# Side-chain substitutions in a nanobody against a NifU domain

The target is the NIF system FeS cluster assembly NifU N-terminal domain-containing protein from Mycoplasmopsis, possibly a single domain of it.

Target sequence: MSYNDAEKRDIIMSHYLKPKFKNLNLEEMGVEKFGESCSDYLKFSYQVENNTIKNLIFNGNGCAFFLASTDLLCEKLNSMTIEQSQQFIEVYEKFLQGIEITEDEKTTLGKLAVFDNVKKHHNRLNCCTMLTKPLKNELFNK

Starting nanobody (VHH): EVQLVESGGGLVQAGGSLRLSCVASGITKFSAFVAWYRQPPGNERDWVATIIGSRTSYADSVKGRFTVSRDNAKNTLYLQMNSLEPEDTATYYCWDFVSDIWGQGTLVTVSS

The two are predicted to dock like this:
Amino acid sequence: MSYNDAEKRDIIMSHYLKPKFKNLNLEEMGVEKFGESCSDYLKFSYQVENNTIKNLIFNGNGCAFFLASTDLLCEKLNSMTIEQSQQFIEVYEKFLQGIEITEDEKTTLGKLAVFDNVKKHHNRLNCCTMLTKPLKNELFNK
Amino acid sequence: EVQLVESGGGLVQAGGSLRLSCVASGITKFSAFVAWYRQPPGNERDWVATIIGSRTSYADSVKGRFTVSRDNAKNTLYLQMNSLEPEDTATYYCWDFVSDIWGQGTLVTVSS
Repeated sequence: MSYNDAEKRDIIMSHYLKPKFKNLNLEEMGVEKFGESCSDYLKFSYQVENNTIKNLIFNGNGCAFFLASTDLLCEKLNSMTIEQSQQFIEVYEKFLQGIEITEDEKTTLGKLAVFDNVKKHHNRLNCCTMLTKPLKNELFNK
Repeated sequence: EVQLVESGGGLVQAGGSLRLSCVASGITKFSAFVAWYRQPPGNERDWVATIIGSRTSYADSVKGRFTVSRDNAKNTLYLQMNSLEPEDTATYYCWDFVSDIWGQGTLVTVSS
């Protein structure tokens, strides 16, 4: 599914202004990551129960691409097993880099497919991977 | 209403094989992200196998014995289970990630 420019802006702005998985109380605990831009900052936490990601939440500040993509990623990754999340993140990162994925794979991304033109914009690409990079280290580096 | 219907369960001797099927009914087709889970008696649902696009993955306990596949023309997901062990006894469920719909389950009992 493809989104027109107005739809992309609406989706990005809604998840930037009213994120579902942002929790201001994360300041004392969680995994921290600073972006290559000095304005981007991420803290996140999660639980793993029965090999399944639970309660993935974040706090931070940065651009709309960072906040919206992180909120949408939390929405998708919660309820996935570790193995499912690894496969999903691979599809997402290929998509961001402009590496070919199938239309069926693109539908699994849902609203994350709004970030379809970030490979040419280094800062936007970095913003959209702020969560996935440290999460891969936490979950898959075994 | 969309339903997922598993079939192919039954009683089988250890070392035997079964092939499970899951058919999506209604107007919705299986998405690119589908999985099999199982619930052993008295335990929580455990992940078994996943297809995302062209890639498959398996729980360590079933690798080399189970194969997940799909037939898009028949809108059917399959689980081929070989070299079955008593520990494989469970109700097996299929799941579609995009719709978040589960089947009702099919019971597999492996006797020693």

The site is mostly helical, taking in target K76, E83, Q84, Q87, F88, E90, V91, K94, D104, E105, T107 and T108, with N50, N51, M80 and T81 in loops. Numbering runs sequentially along each chain, without an antibody scheme.

All structures and binding effects here are computed, not measured. Each mutant makes one substitution in the nanobody and is compared with the baseline, the best design up to that point.

## 1. F97R

What does F97R, in CDR3, do to binding?

Prediction: It weakens binding. Binder F97 packs against target K76 and M80, whereas the arginine mutant has no reliable pose. Arginine probably suits this patch poorly because it gives up the nonpolar ring and brings positive charge near a lysine.

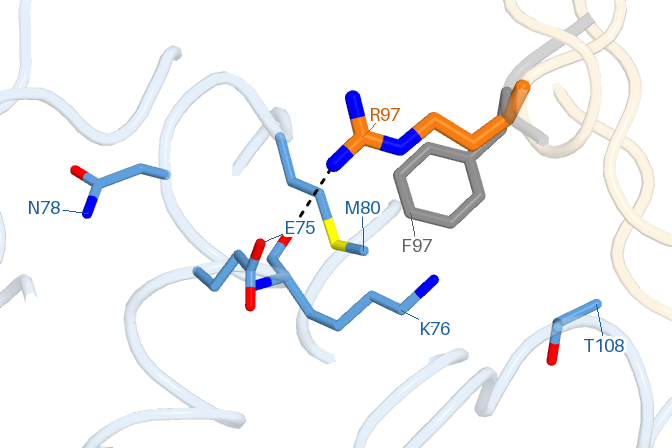
F97R beside target K76 and M80, with the old side chain gray, the new one orange and target residues blue. Throughout, dashed lines are the polar contacts of just the one model drawn; the discussion ignores those that don't recur across predictions.

## 2. F33L

How does F33L, in CDR1, compare?

Prediction: The mutant ranks worse. Binder F33 rests on target M80 and Q84, and with leucine the complex cannot be modelled confidently. Leucine is hydrophobic too, so the ring's size or flatness may be what is missed.

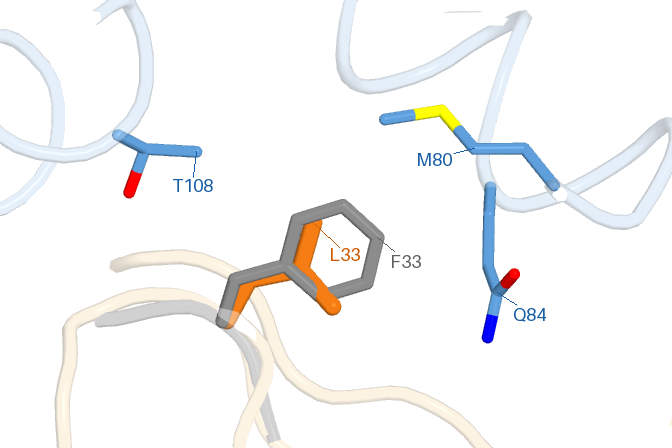
F33L with target M80, Q84 and T108.

## 3. F33H

What happens with F33H?

Prediction: The substitution is harmful, and the binding mode becomes uncertain. Histidine offers target M80 and Q84 a ring, but a smaller, more polar one. Together with leucine, this suggests a need for a broad nonpolar face.

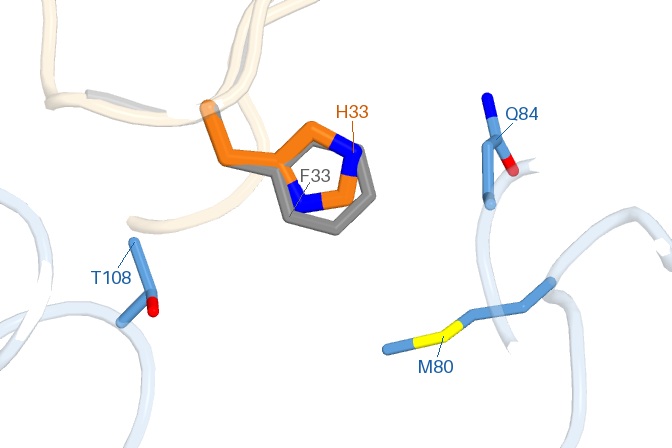
F33H laid onto the baseline's pose, near target M80 and Q84.

## 4. F97L

How does F97L fare?

Prediction: Binding weakens. Leucine adds no charge, yet no dependable pose replaces the packing of binder F97 on target K76 and M80. Charge therefore cannot explain both results here, and loss of the aromatic ring is the likelier common cause.

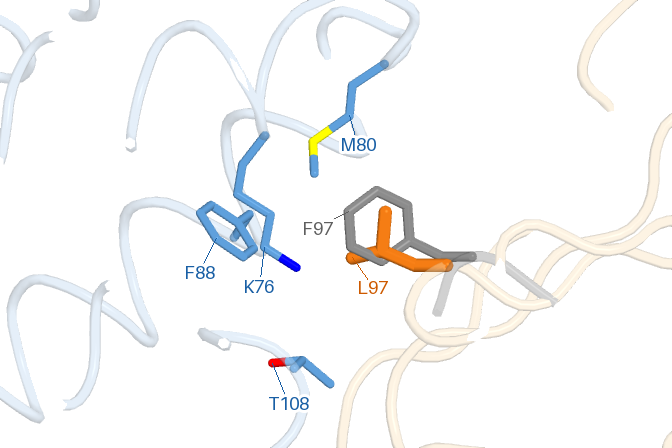
F97L among target K76, M80, F88 and T108.

## 5. T56S

What is the effect of T56S, in CDR2?

Prediction: It is helpful, and the mutant becomes the baseline. Serine keeps threonine's hydroxyl and drops its methyl group. Either residue only grazes target Q87, so the contacts do not explain the gain.

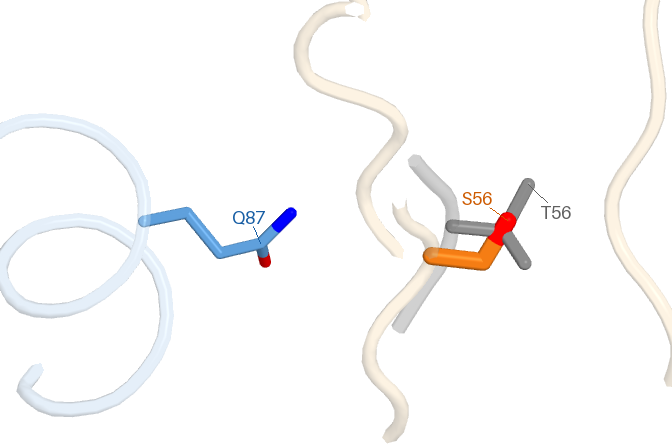
T56S next to target Q87.

## 6. A32F

With S56 in place, how does A32F in CDR1 rank?

Prediction: It ranks far worse. Binder A32 packs its lone methyl group against target D104 and E105, while the mutant finds no convincing placement. A bulky, nonpolar ring may crowd these acidic residues.

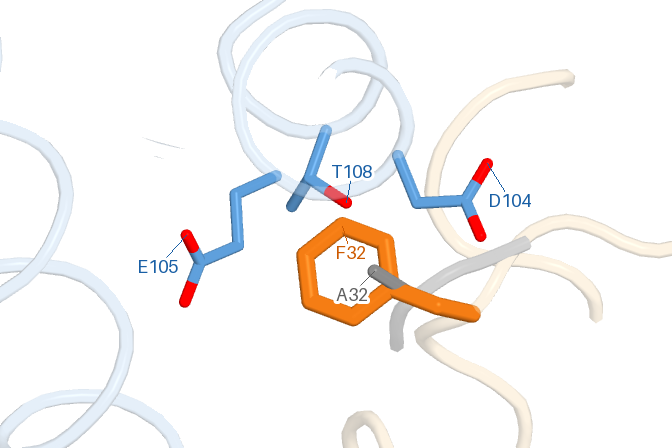
A32F facing target D104, E105 and T108.

## 7. A32L

What about A32L?

Prediction: This mutant is expected to be a much weaker binder, and its pose is unreliable. Leucine is smaller than phenylalanine but still extends well beyond alanine, presumably too far for the space beside target D104 and E105.

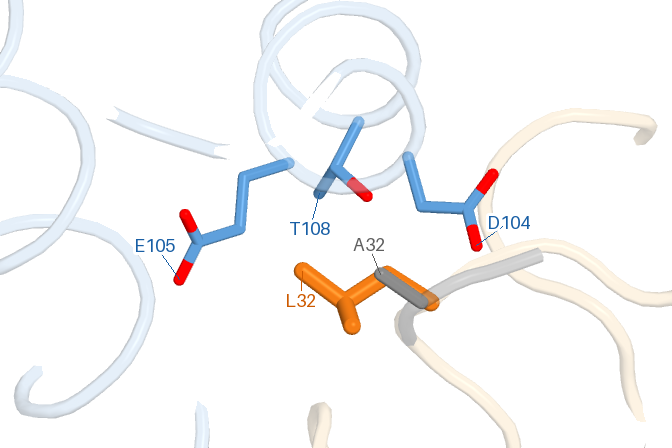
A32L alongside target D104, E105 and T108.

## 8. A32V

How does A32V affect binding?

Prediction: It weakens binding greatly, again leaving no trustworthy pose. Valine adds just two methyl groups to alanine. All three results suggest that target D104 and E105 leave little room for extra hydrophobic bulk.

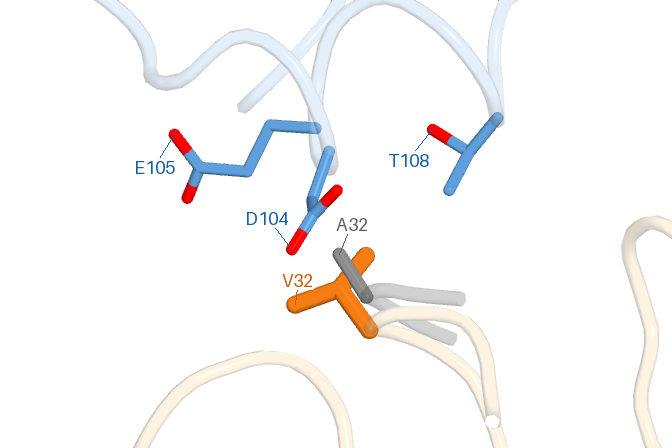
A32V near target D104, E105 and T108.

## 9. F33M

What follows from F33M?

Prediction: The mutant ranks far worse. In this baseline, binder F33 packs on target T108 as well as M80 and Q84, but with methionine the docking is uncertain. Like leucine and histidine, this flexible chain lacks the broad nonpolar ring that seems to span those residues.

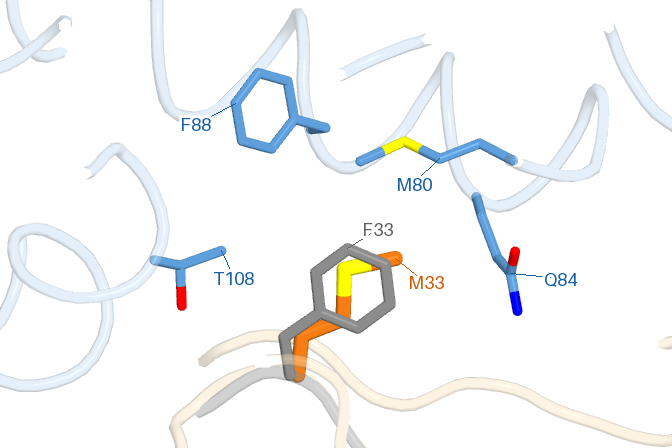
F33M with target M80, Q84, F88 and T108.

## 10. S57Y

What does S57Y, in CDR2, do?

Prediction: It is very harmful. Binder S57 forms a hydrogen bond with target Q87, whereas the mutant cannot be positioned with confidence. Tyrosine also has a hydroxyl, but holds it much farther from the backbone, probably out of place for that bond.

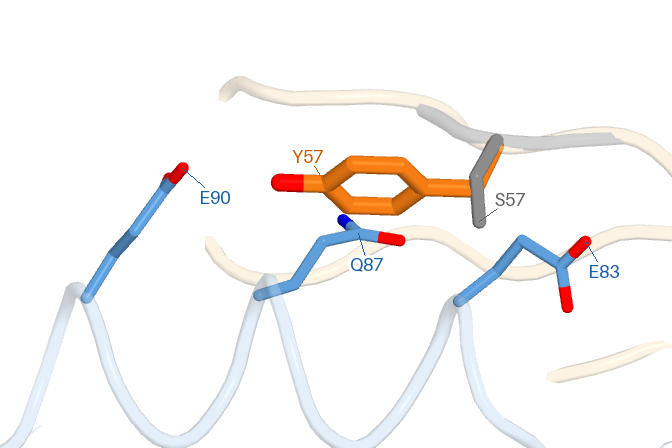
S57Y laid onto the baseline's pose, by target E83, Q87 and E90.

## 11. S57N

How does S57N compare with the baseline?

Prediction: A much weaker binder is expected, with no well-defined pose. Asparagine can form hydrogen bonds, but like tyrosine it is longer than serine. Target Q87 appears to need a short partner at this position.

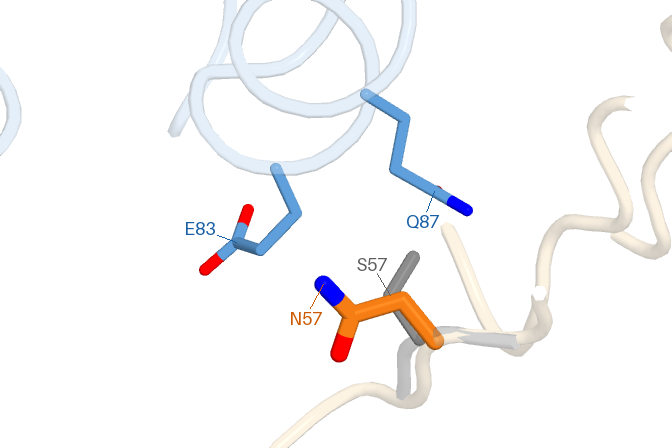
S57N beside target E83 and Q87.

## 12. T50S

What is the outcome of T50S, in CDR2?

Prediction: Binding weakens sharply. Binder T50 both hydrogen-bonds to target Q84 and packs against it. Serine retains a hydroxyl yet yields no reliable complex, which suggests that threonine's methyl group supplies packing or orients the hydroxyl.

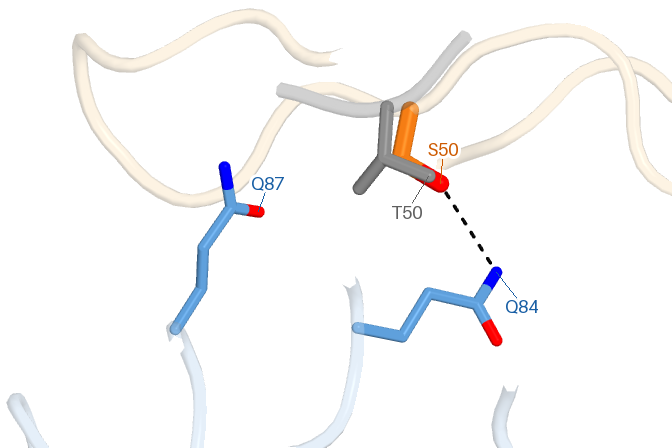
T50S near target Q84 and Q87.

## 13. R55K

How does R55K, in CDR2, rank?

Prediction: It ranks far better and is carried forward. Binder K55 keeps both of arginine's interactions, a backbone hydrogen bond to target Q87 and a salt bridge to target E90. Lysine's compact charged tip may fit more easily, but the unchanged contacts do not account for so large a gain.

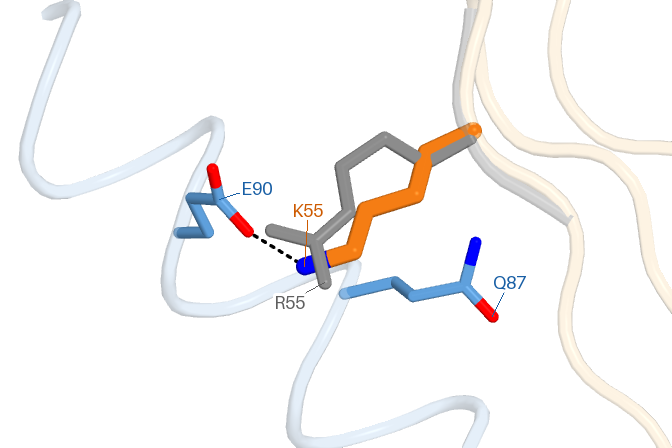
R55K with target Q87 and E90.

## 14. I52L

With K55 and S56 present, what does I52L in CDR2 do?

Prediction: It strengthens binding, giving a new baseline. Binder I52 packs on target Q87, and L52 keeps that contact while also reaching target F88. Leucine is the same size but branches farther from the backbone, which plausibly brings its nonpolar end against the aromatic ring.

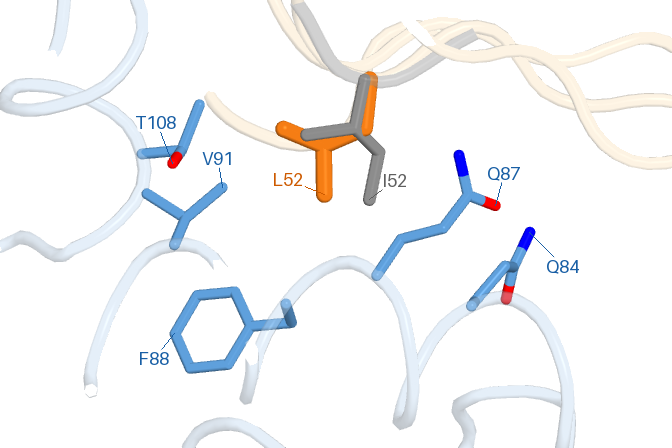
I52L among target Q84, Q87, F88 and V91.

## 15. T50I

What happens with T50I?

Prediction: The substitution is very harmful, and the pose is no longer dependable. Isoleucine keeps threonine's branching but has no hydroxyl to bond with target Q84. Taken with serine, this implies that binder position 50 needs both the hydroxyl and the compact branched shape.

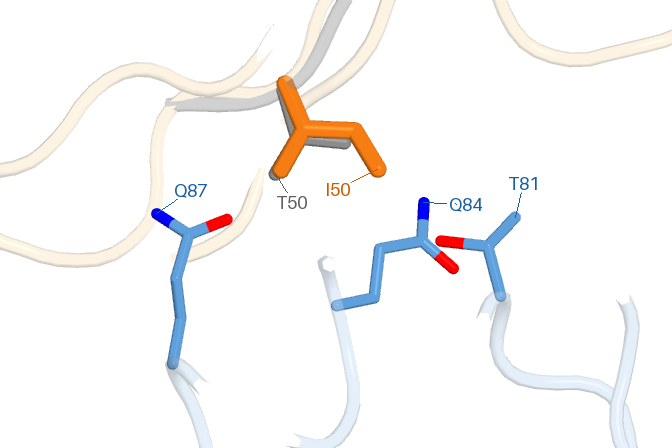
T50I laid onto the baseline's pose, near target T81, Q84 and Q87.

## 16. G53V

How does G53V, in CDR2, fare?

Prediction: The mutant ranks far worse and is not kept. Binder G53 only brushes target E105. Valine packs against E105, but binder A32 loses its own contact with that residue. The added bulk may displace the neighbouring CDR1 loop, or CDR2 may need glycine's backbone freedom.

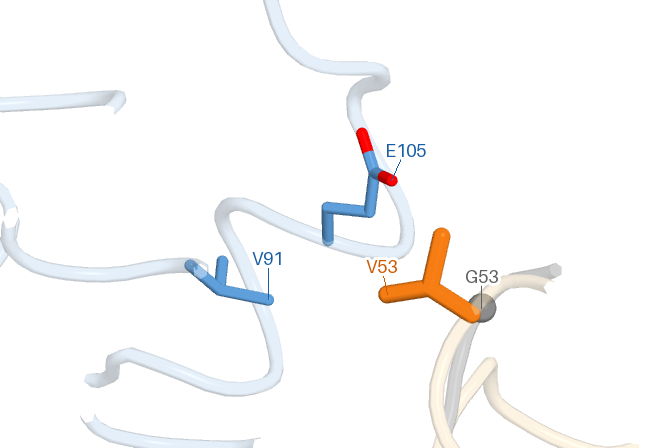
G53V beside target V91 and E105.

## What this target wants from a binder

The best design combines T56S, R55K and I52L. It ranks far better than the start, and its interface is predicted with confidence.

Final nanobody: EVQLVESGGGLVQAGGSLRLSCVASGITKFSAFVAWYRQPPGNERDWVATILGSKSSYADSVKGRFTVSRDNAKNTLYLQMNSLEPEDTATYYCWDFVSDIWGQGTLVTVSS

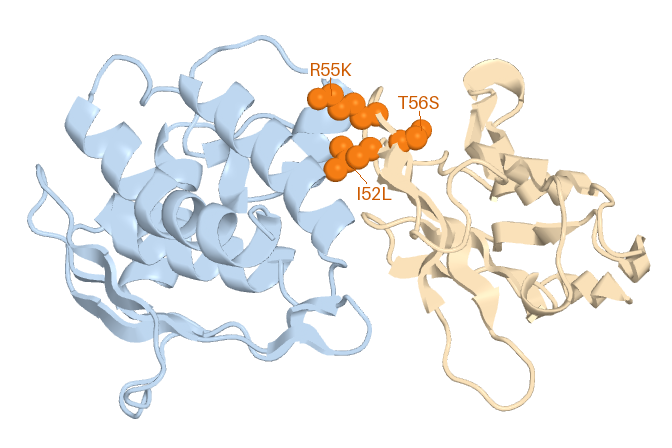
The final complex, with the target pale blue, the binder pale orange and the side chains that differ from the start as orange spheres.

The predictions favor phenylalanine at binder positions 33 and 97, both packing on target M80. Target Q84 prefers binder T50 for its hydrogen bond and packing, and target Q87 prefers the short hydroxyl of S57. Binder L52 supplies nonpolar contact with target F88. Binder K55 is favored opposite target E90, despite lying near the like-charged target K94, and S56 is favored for reasons that remain unclear.

Other modelled contacts go untested: framework Y37 and D46 hydrogen-bond to target Q84 and N50 respectively, binder W47 packs on target T81 and E83, and binder V98 on target T107 and T108.

The predictions argue against replacing either phenylalanine, lengthening S57, removing T50's hydroxyl or methyl group, or adding bulk at binder A32 and G53, by the target's acidic D104 and E105. They favor conservative adjustments in CDR2 that preserve the existing hydrogen bonds, salt bridge and packing.